# Nanobody edits at the interface with copper resistance protein CopC

The target was copper resistance protein CopC from Alphaproteobacteria: MNHFLKLLTLVSFGTAVFSQALAHSDIEMTIPDNEAILEEVPETITIHMISKVRLTKVEMQYEDHPIVKIDISEYKKFQKEFTLTIETMGAGIYGIFWRALGQDGHPMNGSFTFTVIE

The starting binder was this nanobody, numbered sequentially along its chain: QVQLQESGGGLVQAGGSLRLSCKASGIIFPEYIMTWYRQAPGKERELVALITEEGDSSTVDSVKGRFTISRDNVQNTVYLEMNNLKPEDTAVYYCNALNWDRDEEYWGQGTQVTVSS

Predicted structure:
Amino acid sequence: MNHFLKLLTLVSFGTAVFSQALAHSDIEMTIPDNEAILEEVPETITIHMISKVRLTKVEMQYEDHPIVKIDISEYKKFQKEFTLTIETMGAGIYGIFWRALGQDGHPMNGSFTFTVIE
Amino acid sequence: QVQLQESGGGLVQAGGSLRLSCKASGIIFPEYIMTWYRQAPGKERELVALITEEGDSSTVDSVKGRFTISRDNVQNTVYLEMNNLKPEDTAVYYCNALNWDRDEEYWGQGTQVTVSS
Repeated sequence: MNHFLKLLTLVSFGTAVFSQALAHSDIEMTIPDNEAILEEVPETITIHMISKVRLTKVEMQYEDHPIVKIDISEYKKFQKEFTLTIETMGAGIYGIFWRALGQDGHPMNGSFTFTVIE
Repeated sequence: QVQLQESGGGLVQAGGSLRLSCKASGIIFPEYIMTWYRQAPGKERELVALITEEGDSSTVDSVKGRFTISRDNVQNTVYLEMNNLKPEDTAVYYCNALNWDRDEEYWGQGTQVTVSS
């Protein structure tokens, strides 16, 4: 893939998300990184927010299976970091979808994916 | 018609208690995150407390230990129990209902809370 195209695509996606997210965006990083390719299914995922948020929902979709809720019941405070246990489903594409509220009450959402090869 | 109706506001002395209620109609109440906001004169509206569809609740640091949010999904009502009230808690308190899946958000008309010194 063309390096200029990758950079332009990342800037365009980041700029569009960041421009809208100057009202909404608060992700610092995720583990796994978005679009990561892994050799083993991770037992946990981690979401690092830039500011304190109240995580309100996290869902997972493995391939074309029905979406399932990830347990967030231990996260009852406004905080920046969330480590969540996921069900291991094997090789394939995992989508993670999250929703949160900031301390000012503004709603936020996002998603990331990772692929487990084998 | 969706309607959120707050009640329970009023004038109270510092150190006192109030219980706010917000009764919802026209929505499938258990599917909504319920939130209390407040707005003091000349200030922006701010989140005070929320309770998720699953009943997990949170409060902002400024009211932690003093305010408690709860919900009754049979009565379609969310509550804000406010204890040890301070003059800085004086504001109009608003009920909010949010459903991410339906892209729906509703606001109540607000109820005044005034805390005197």

All structures and outcomes below were computed, and none was tested experimentally.

(1) The first design carried p.Thr52Asp/p.Glu53His/p.Asp56Lys in the binder's CDR2 loop. In the starting reference, Thr52 grazed target Arg54, Glu53 had no steady partner, and Asp56 formed a salt bridge with target Lys76. Predicted binding was much weaker, and no reliable pose emerged. Placing a lysine opposite Lys76 probably turned attraction into repulsion, although that edit was not isolated.

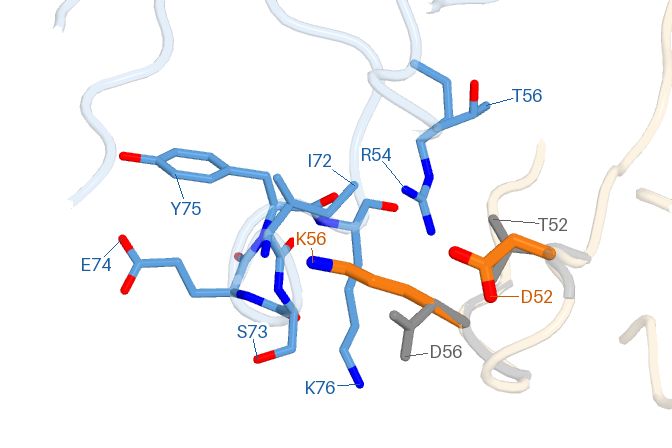
The edits p.Asp56Lys/p.Thr52Asp, laid onto the reference pose near target Arg54, Thr56 and Lys76, with old side chains gray, new ones orange and target residues blue. Throughout, dashed lines are the polar contacts of just the one model drawn; the description keeps to bonds found in a majority of the models.

(2) The edits p.Glu54Asn/p.Asp56Ser/p.Trp100Phe replaced the binder's salt-bridge partners for target Lys69 and Lys76, along with a CDR3 tryptophan that lay against target Arg99, Pro107, Met108 and Asn109. Together they were predicted to be strongly deleterious. The binding geometry was uncertain, but removing negative charge from a loop facing lysines was a plausible cause.

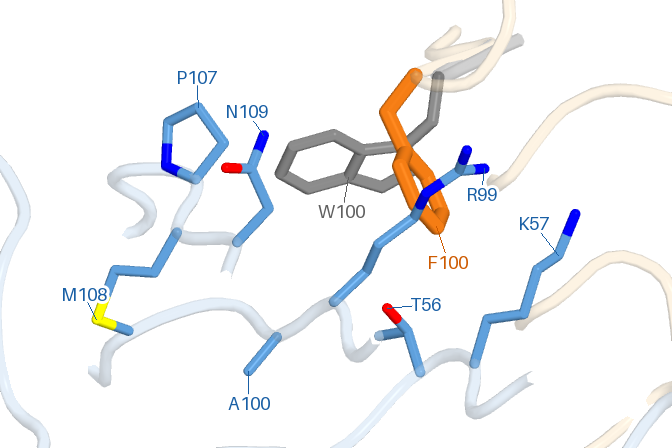
The edit p.Trp100Phe, laid onto the reference pose near target Arg99, Pro107 and Met108.

(3) Next came p.Ser57Leu/p.Ser58Asp in CDR2. Ser57 had only brushed target Arg54 and Lys76, whereas Ser58 rested against target Arg54 and Phe78 and hydrogen-bonded to Arg54 and the Lys76 backbone. This design was a poorer predicted binder and could not be placed with confidence. Despite the positive charges nearby, aspartate may have fitted badly in the close space beside Phe78.

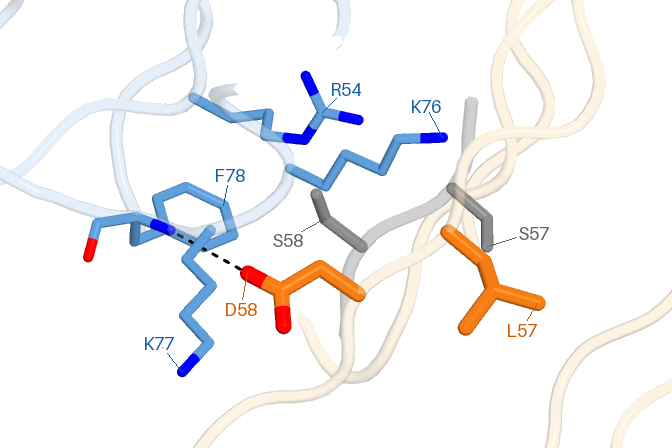
The edits p.Ser58Asp/p.Ser57Leu with target Arg54, Lys76 and Phe78.

(4) In p.Ile33Asn/p.Ser58Thr/p.Asp101Asn, Ser58 was changed along with CDR1 Ile33, which touched target Thr56, and CDR3 Asp101, which paired with target Lys57 and Arg99. The combination was expected to hurt binding. Without a dependable pose, the loss of a nonpolar side chain, the loss of a charge and the added branch at position 58 all remained possible explanations.

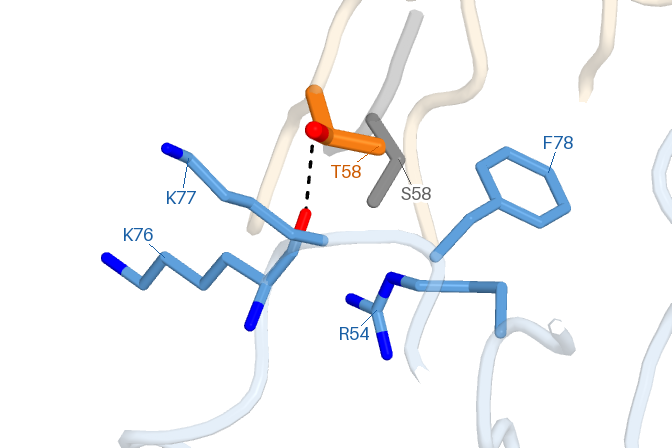
The edit p.Ser58Thr beside target Arg54, Lys76 and Phe78.

(5) The edits p.Leu50Glu/p.Glu54Asp/p.Ser57Lys all fell in CDR2. Leu50 had leaned on target Arg54 and Leu101, Glu54 had paired with target Lys69, and Ser57 had made only glancing contact. The set was predicted to weaken binding greatly, and the pose was unresolved. Glutamate beside target Leu101 may have been costly to bury, while the new lysine added positive charge near an already basic surface.

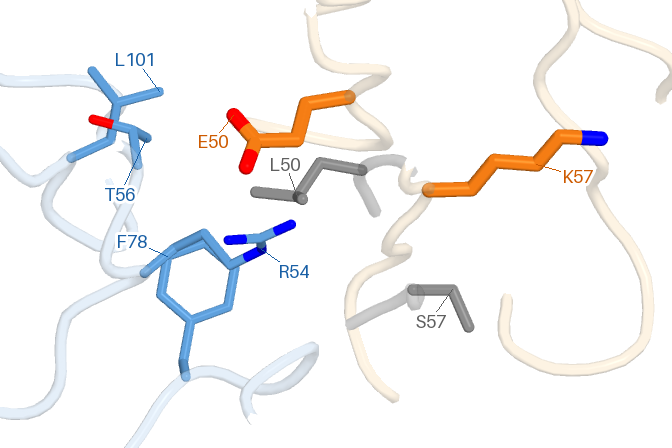
The edits p.Leu50Glu/p.Ser57Lys near target Arg54, Phe78 and Leu101.

(6) With p.Ile33Ser/p.Ser57Gly/p.Trp100Tyr, the binder changed at its contact with target Thr56, at the lightly engaged Ser57, and at the ring covering target Arg99 and Pro107. The result was a much poorer predicted binder with no trustworthy pose. Tyrosine kept an aromatic ring, but reduced nonpolar surface and a more flexible CDR2 could both have contributed.

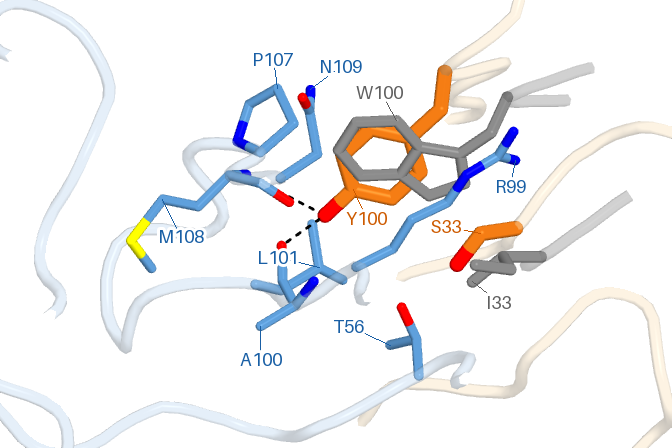
The edits p.Trp100Tyr/p.Ile33Ser near target Thr56, Arg99 and Pro107.

(7) The pair p.Thr52Ile/p.Leu98Phe altered CDR2 Thr52, which skimmed target Arg54, and CDR3 Leu98, which skimmed target Leu101. Predicted binding was much stronger, and this design became the reference. Ile52 now met target Thr56, and Phe98 lay against target Pro107. Binder Leu50 reached target Phe78, while binder Asp56 gained a salt bridge and the Ser57 backbone a hydrogen bond, both with target Arg54. Binder Tyr37 lost its hydrogen bond to target Gly105, Leu47 lost its packing there, and Glu54 parted from target Lys69. The larger nonpolar side chains probably filled loosely packed space, though their contributions could not be separated.

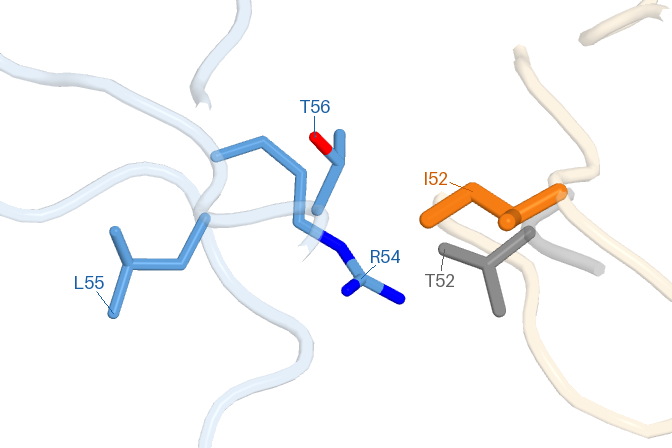
The edit p.Thr52Ile with target Arg54, Leu55 and Thr56.

(8) On the new reference, p.Ile52Thr/p.Ser57Pro/p.Trp100Asp replaced the isoleucine touching target Thr56, the serine whose backbone bonded to target Arg54, and the tryptophan now spanning target Arg99, Ala100, Leu101, Pro107 and Met108. These edits were expected to hurt binding severely. The pose shifted: Thr52 moved to target Arg54, Lys76 and Phe78, Pro57 had no steady contact, and binder Asp56 lost Arg54. Asp100 formed a salt bridge with target Arg99 and hydrogen bonds with target Thr56 and Lys57, which apparently could not make up for the lost packing and CDR2 bonds.

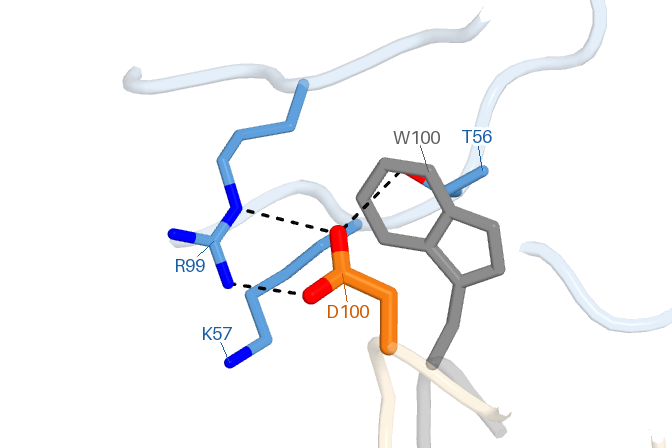
The edit p.Trp100Asp near target Thr56, Lys57 and Arg99, with the old binder laid onto the new pose.

(9) The CDR2 edits p.Glu53Asp/p.Gly55Asn involved a glutamate with no lasting target contact and a glycine at the fringe of target Lys76. They were predicted to be deleterious. Asp53 remained unpaired and Asn55 gained a backbone hydrogen bond to Lys76, so the contacts did not explain the decline.

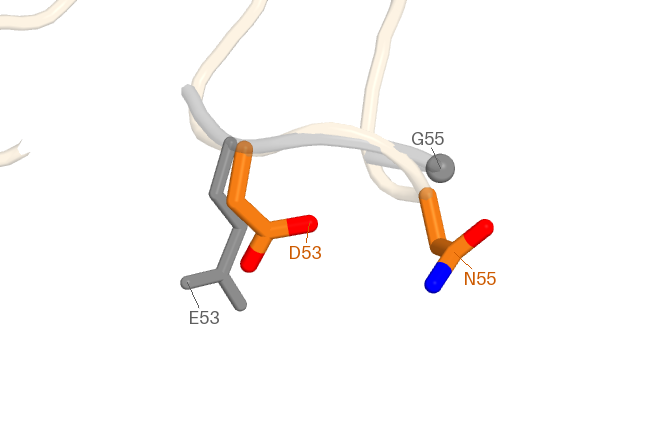
The edits p.Gly55Asn/p.Glu53Asp, with no target residue close enough to be drawn.

(10) In p.Ser58Gly/p.Trp100Asp, the binder gave up the hydroxyl that bonded to target Arg54 and the Lys76 backbone, and the ring over the target's Arg99–Pro107 patch. Predicted binding was far weaker, with no convincing placement. A short, charged side chain was probably a poor cover for that patch, and glycine may also have loosened CDR2.

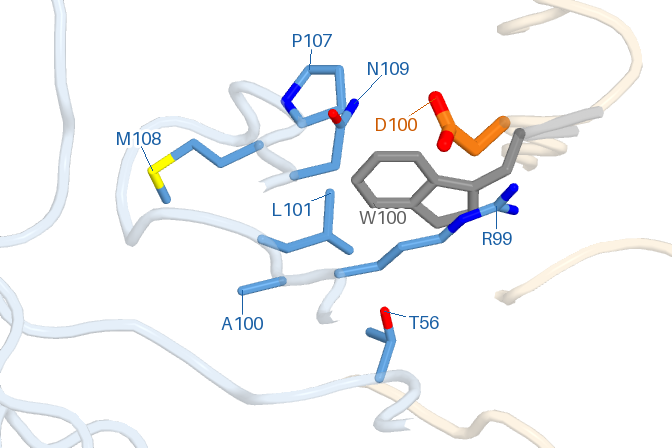
The edit p.Trp100Asp with target Arg99, Leu101 and Pro107.

(11) The design p.Leu50Glu/p.Phe98Thr/p.Trp100Glu replaced Leu50, which contacted target Arg54 and Phe78, and the CDR3 rings that both touched target Pro107. It was predicted to weaken binding sharply and gave no reliable pose. Although the target offered arginines as partners, acidic and polar groups seemed unable to substitute for nonpolar packing.

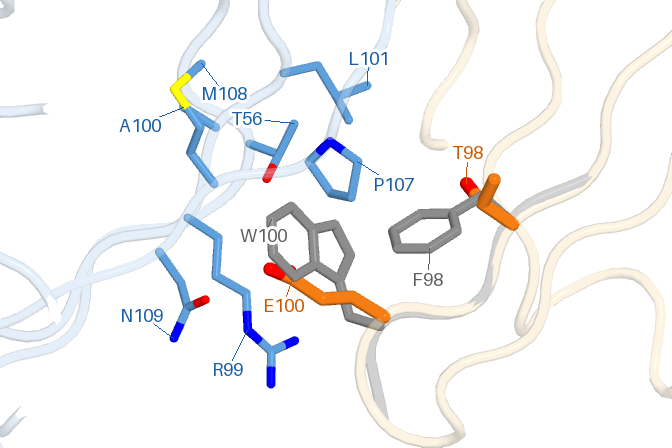
The edits p.Trp100Glu/p.Phe98Thr, laid onto the reference pose near target Arg99, Leu101 and Pro107.

(12) The edits p.Ser57Thr/p.Trp100Asn/p.Asp101Glu affected the backbone bond from Ser57 to target Arg54, the broad Trp100 contact, and the salt bridge from Asp101 to target Arg99. A much poorer predicted binder resulted. Thr57 kept only marginal contact, Glu101 paired with target Lys57 instead, and binder Tyr37 regained its bond to target Gly105. Asn100 hydrogen-bonded to target Thr56 and Arg99 but did not reach Leu101 or Pro107, again suggesting that polar bonds were no replacement for a ring.

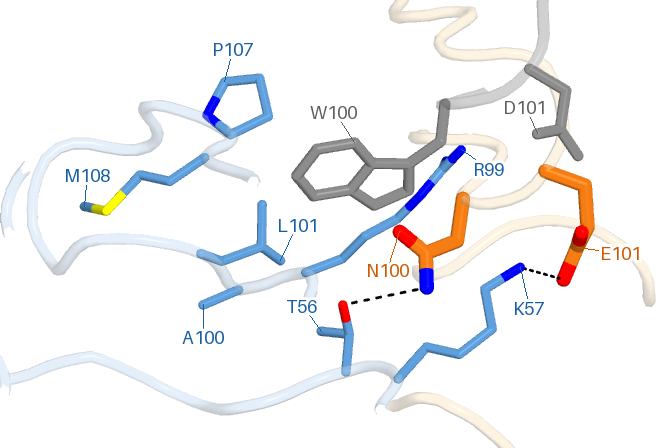
The edits p.Trp100Asn/p.Asp101Glu with target Thr56, Lys57, Arg99 and Pro107.

(13) The combination p.Ile52Thr/p.Trp100Asp/p.Asp101Pro changed the binder residues that packed against target Thr56, covered the patch around target Pro107, and paired with target Arg99. It was predicted to be highly deleterious, and its pose was indeterminate. Besides the lost packing, proline may have distorted CDR3.

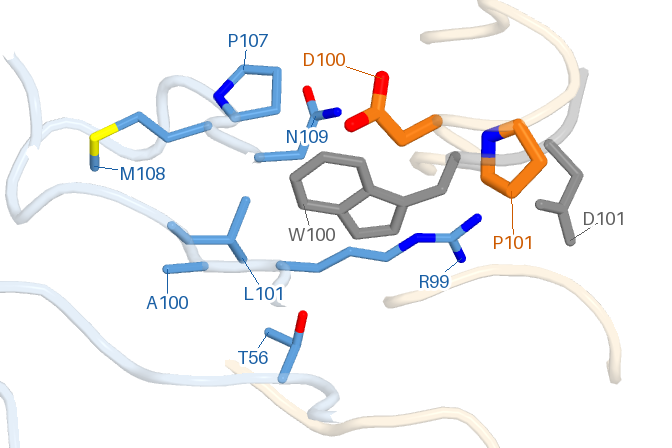
The edits p.Trp100Asp/p.Asp101Pro, laid onto the reference pose near target Arg99 and Pro107.

(14) In p.Gly55Asp/p.Ser57Gln/p.Ser58Trp, the edited CDR2 residues were the glycine bordering target Lys76 and the serines bonded to target Arg54, with Ser58 also holding the Lys76 backbone. The changes were expected to hurt binding badly. Asp55 made a backbone bond to Lys76 and Trp58 met target Phe78, but the serines' hydrogen bonds vanished. Binder Ile33 also came away from target Thr56, and Leu50 from Arg54, suggesting that the added bulk wedged the surfaces apart.

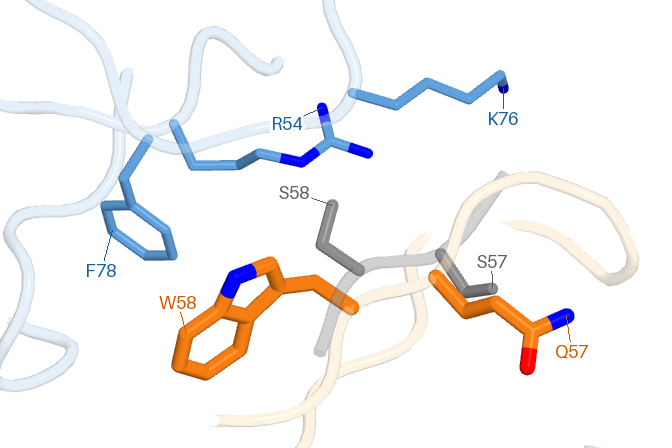
The edits p.Ser58Trp/p.Ser57Gln with target Arg54, Lys76 and Phe78.

(15) The pair p.Ile33Ser/p.Trp100Asp replaced Ile33, which in this reference touched target Thr56 and Leu101, and Trp100, which also lay on Leu101. Predicted binding was much weaker, and no pose could be trusted. Both edits removed nonpolar surface from the same part of the interface, which was the likely cause.

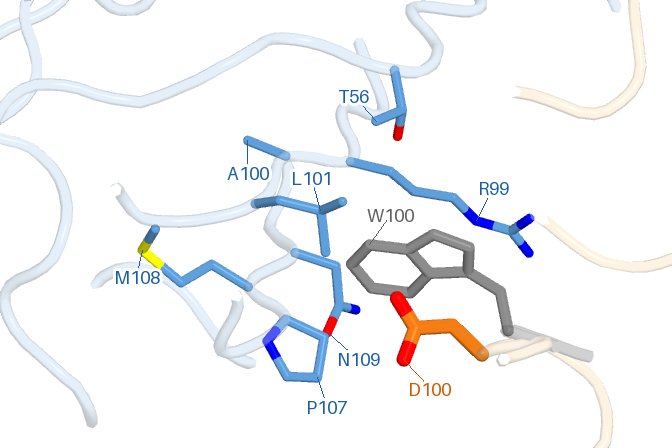
The edit p.Trp100Asp, laid onto the reference pose near target Arg99, Leu101 and Pro107.

(16) The design p.Ile52Leu/p.Ser58Ala/p.Trp100Phe varied the contact with target Thr56, the hydroxyl bonded to target Arg54 and Lys76, and the ring over target Arg99 and Pro107. It was predicted to be roughly neutral, and the reference was retained. Leu52 still met Thr56, Ala58 nestled against target Arg54 and Phe78, and Phe100 covered target Thr56, Arg99, Leu101 and Pro107. Binder Asp56 lost its bridge to Arg54, while Leu47 and Leu50 gained contact with target Asp104 and Leu101, respectively. Packing may have offset the lost polar bonds, and the result suggested that phenylalanine alone did not account for design 2.

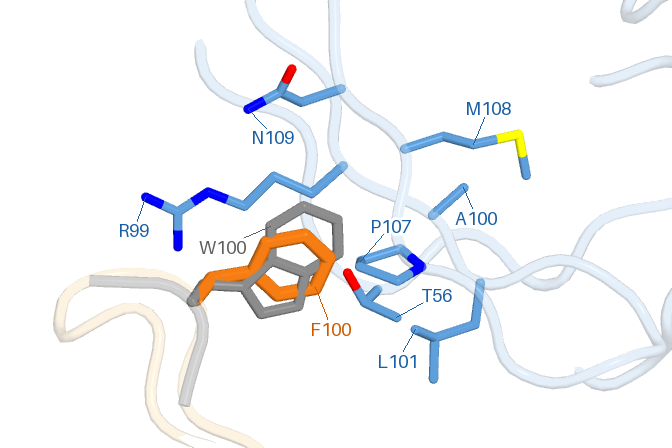
The edit p.Trp100Phe with target Thr56, Arg99, Leu101 and Pro107.

(17) The edits p.Ile52Leu/p.Asn99Ser/p.Trp100Phe repeated the changes opposite target Thr56 and Pro107, left Ser58 in place, and altered CDR3 Asn99, which had no steady target contact. This design was a better predicted binder and became the reference. Leu52 rested on Thr56, Phe100 lay over target Arg99, Leu101 and Pro107, and Ser99 remained unengaged. The contacts offered no clear reason for the gain. The advantage over design 16 could have come from keeping Ser58, from an effect of Ser99 on loop shape, or from both.

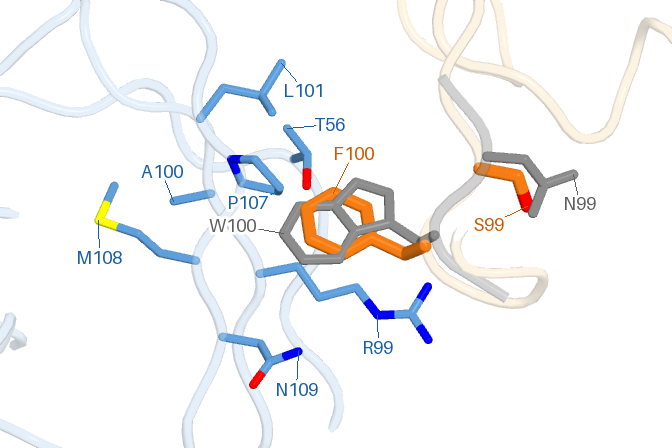
The edits p.Trp100Phe/p.Asn99Ser near target Arg99, Leu101 and Pro107.

(18) In p.Ser58Gly/p.Phe98Ser/p.Asp101Glu, the old residues had hydrogen-bonded to target Arg54 and Lys76, lain against target Pro107, and paired with target Arg99, respectively. The edits were predicted to weaken binding greatly. The binder adopted a different pose, with Gly58 just reaching target Gln103, Ser98 unengaged, and Glu101 paired with target Arg54 and touching target Ser73. Disturbing both loops at once probably left too little to hold the earlier orientation.

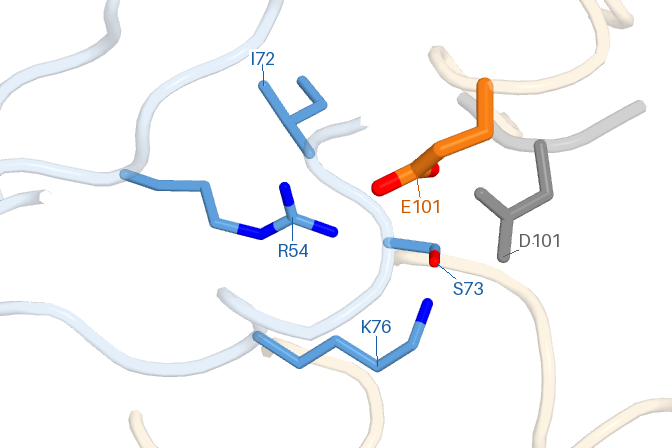
The edit p.Asp101Glu near target Arg54, Ser73 and Lys76, with the old binder laid onto the new pose.

Design 17 was the best overall, with a confidently modelled interface and much stronger predicted binding than the start. It carried p.Thr52Leu/p.Leu98Phe/p.Asn99Ser/p.Trp100Phe, giving this sequence: QVQLQESGGGLVQAGGSLRLSCKASGIIFPEYIMTWYRQAPGKERELVALILEEGDSSTVDSVKGRFTISRDNVQNTVYLEMNNLKPEDTAVYYCNAFSFDRDEEYWGQGTQVTVSS

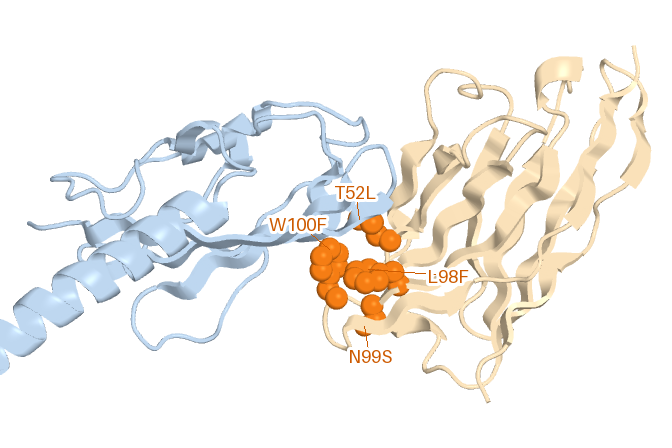
The final complex, with the target pale blue, the binder pale orange and the side chains that differ from the start as orange spheres.

The predictions favored nonpolar packing flanked by acidic residues, although edits were always combined and the roles of single positions were inferred. In CDR3, the preferred binder placed aromatic rings at positions 98 and 100 against target Pro107, with phenylalanine or tryptophan at 100 also covering target Arg99 and Leu101. Aliphatic side chains suited the neighboring surface: binder Ile33 and leucine or isoleucine at 52 met target Thr56, while binder Leu47 and Leu50 met target Phe78. In the final model, binder Glu54 paired with target Lys69, Asp56 with target Arg54 and Lys76, and Asp101 with target Arg99. Position 58 appeared to need a small side chain, with serine supplying hydrogen bonds and alanine tolerated in one combination, beside the backbone bond from Ser57 to target Arg54.

The predictions disfavored designs with acidic or small polar residues at the packing positions 33, 50, 52, 98 and 100, even when these formed new salt bridges or hydrogen bonds. They also argued against lysines in CDR2 facing the target's basic residues, against bulk, charge or glycine at position 58, and against replacing Gly55.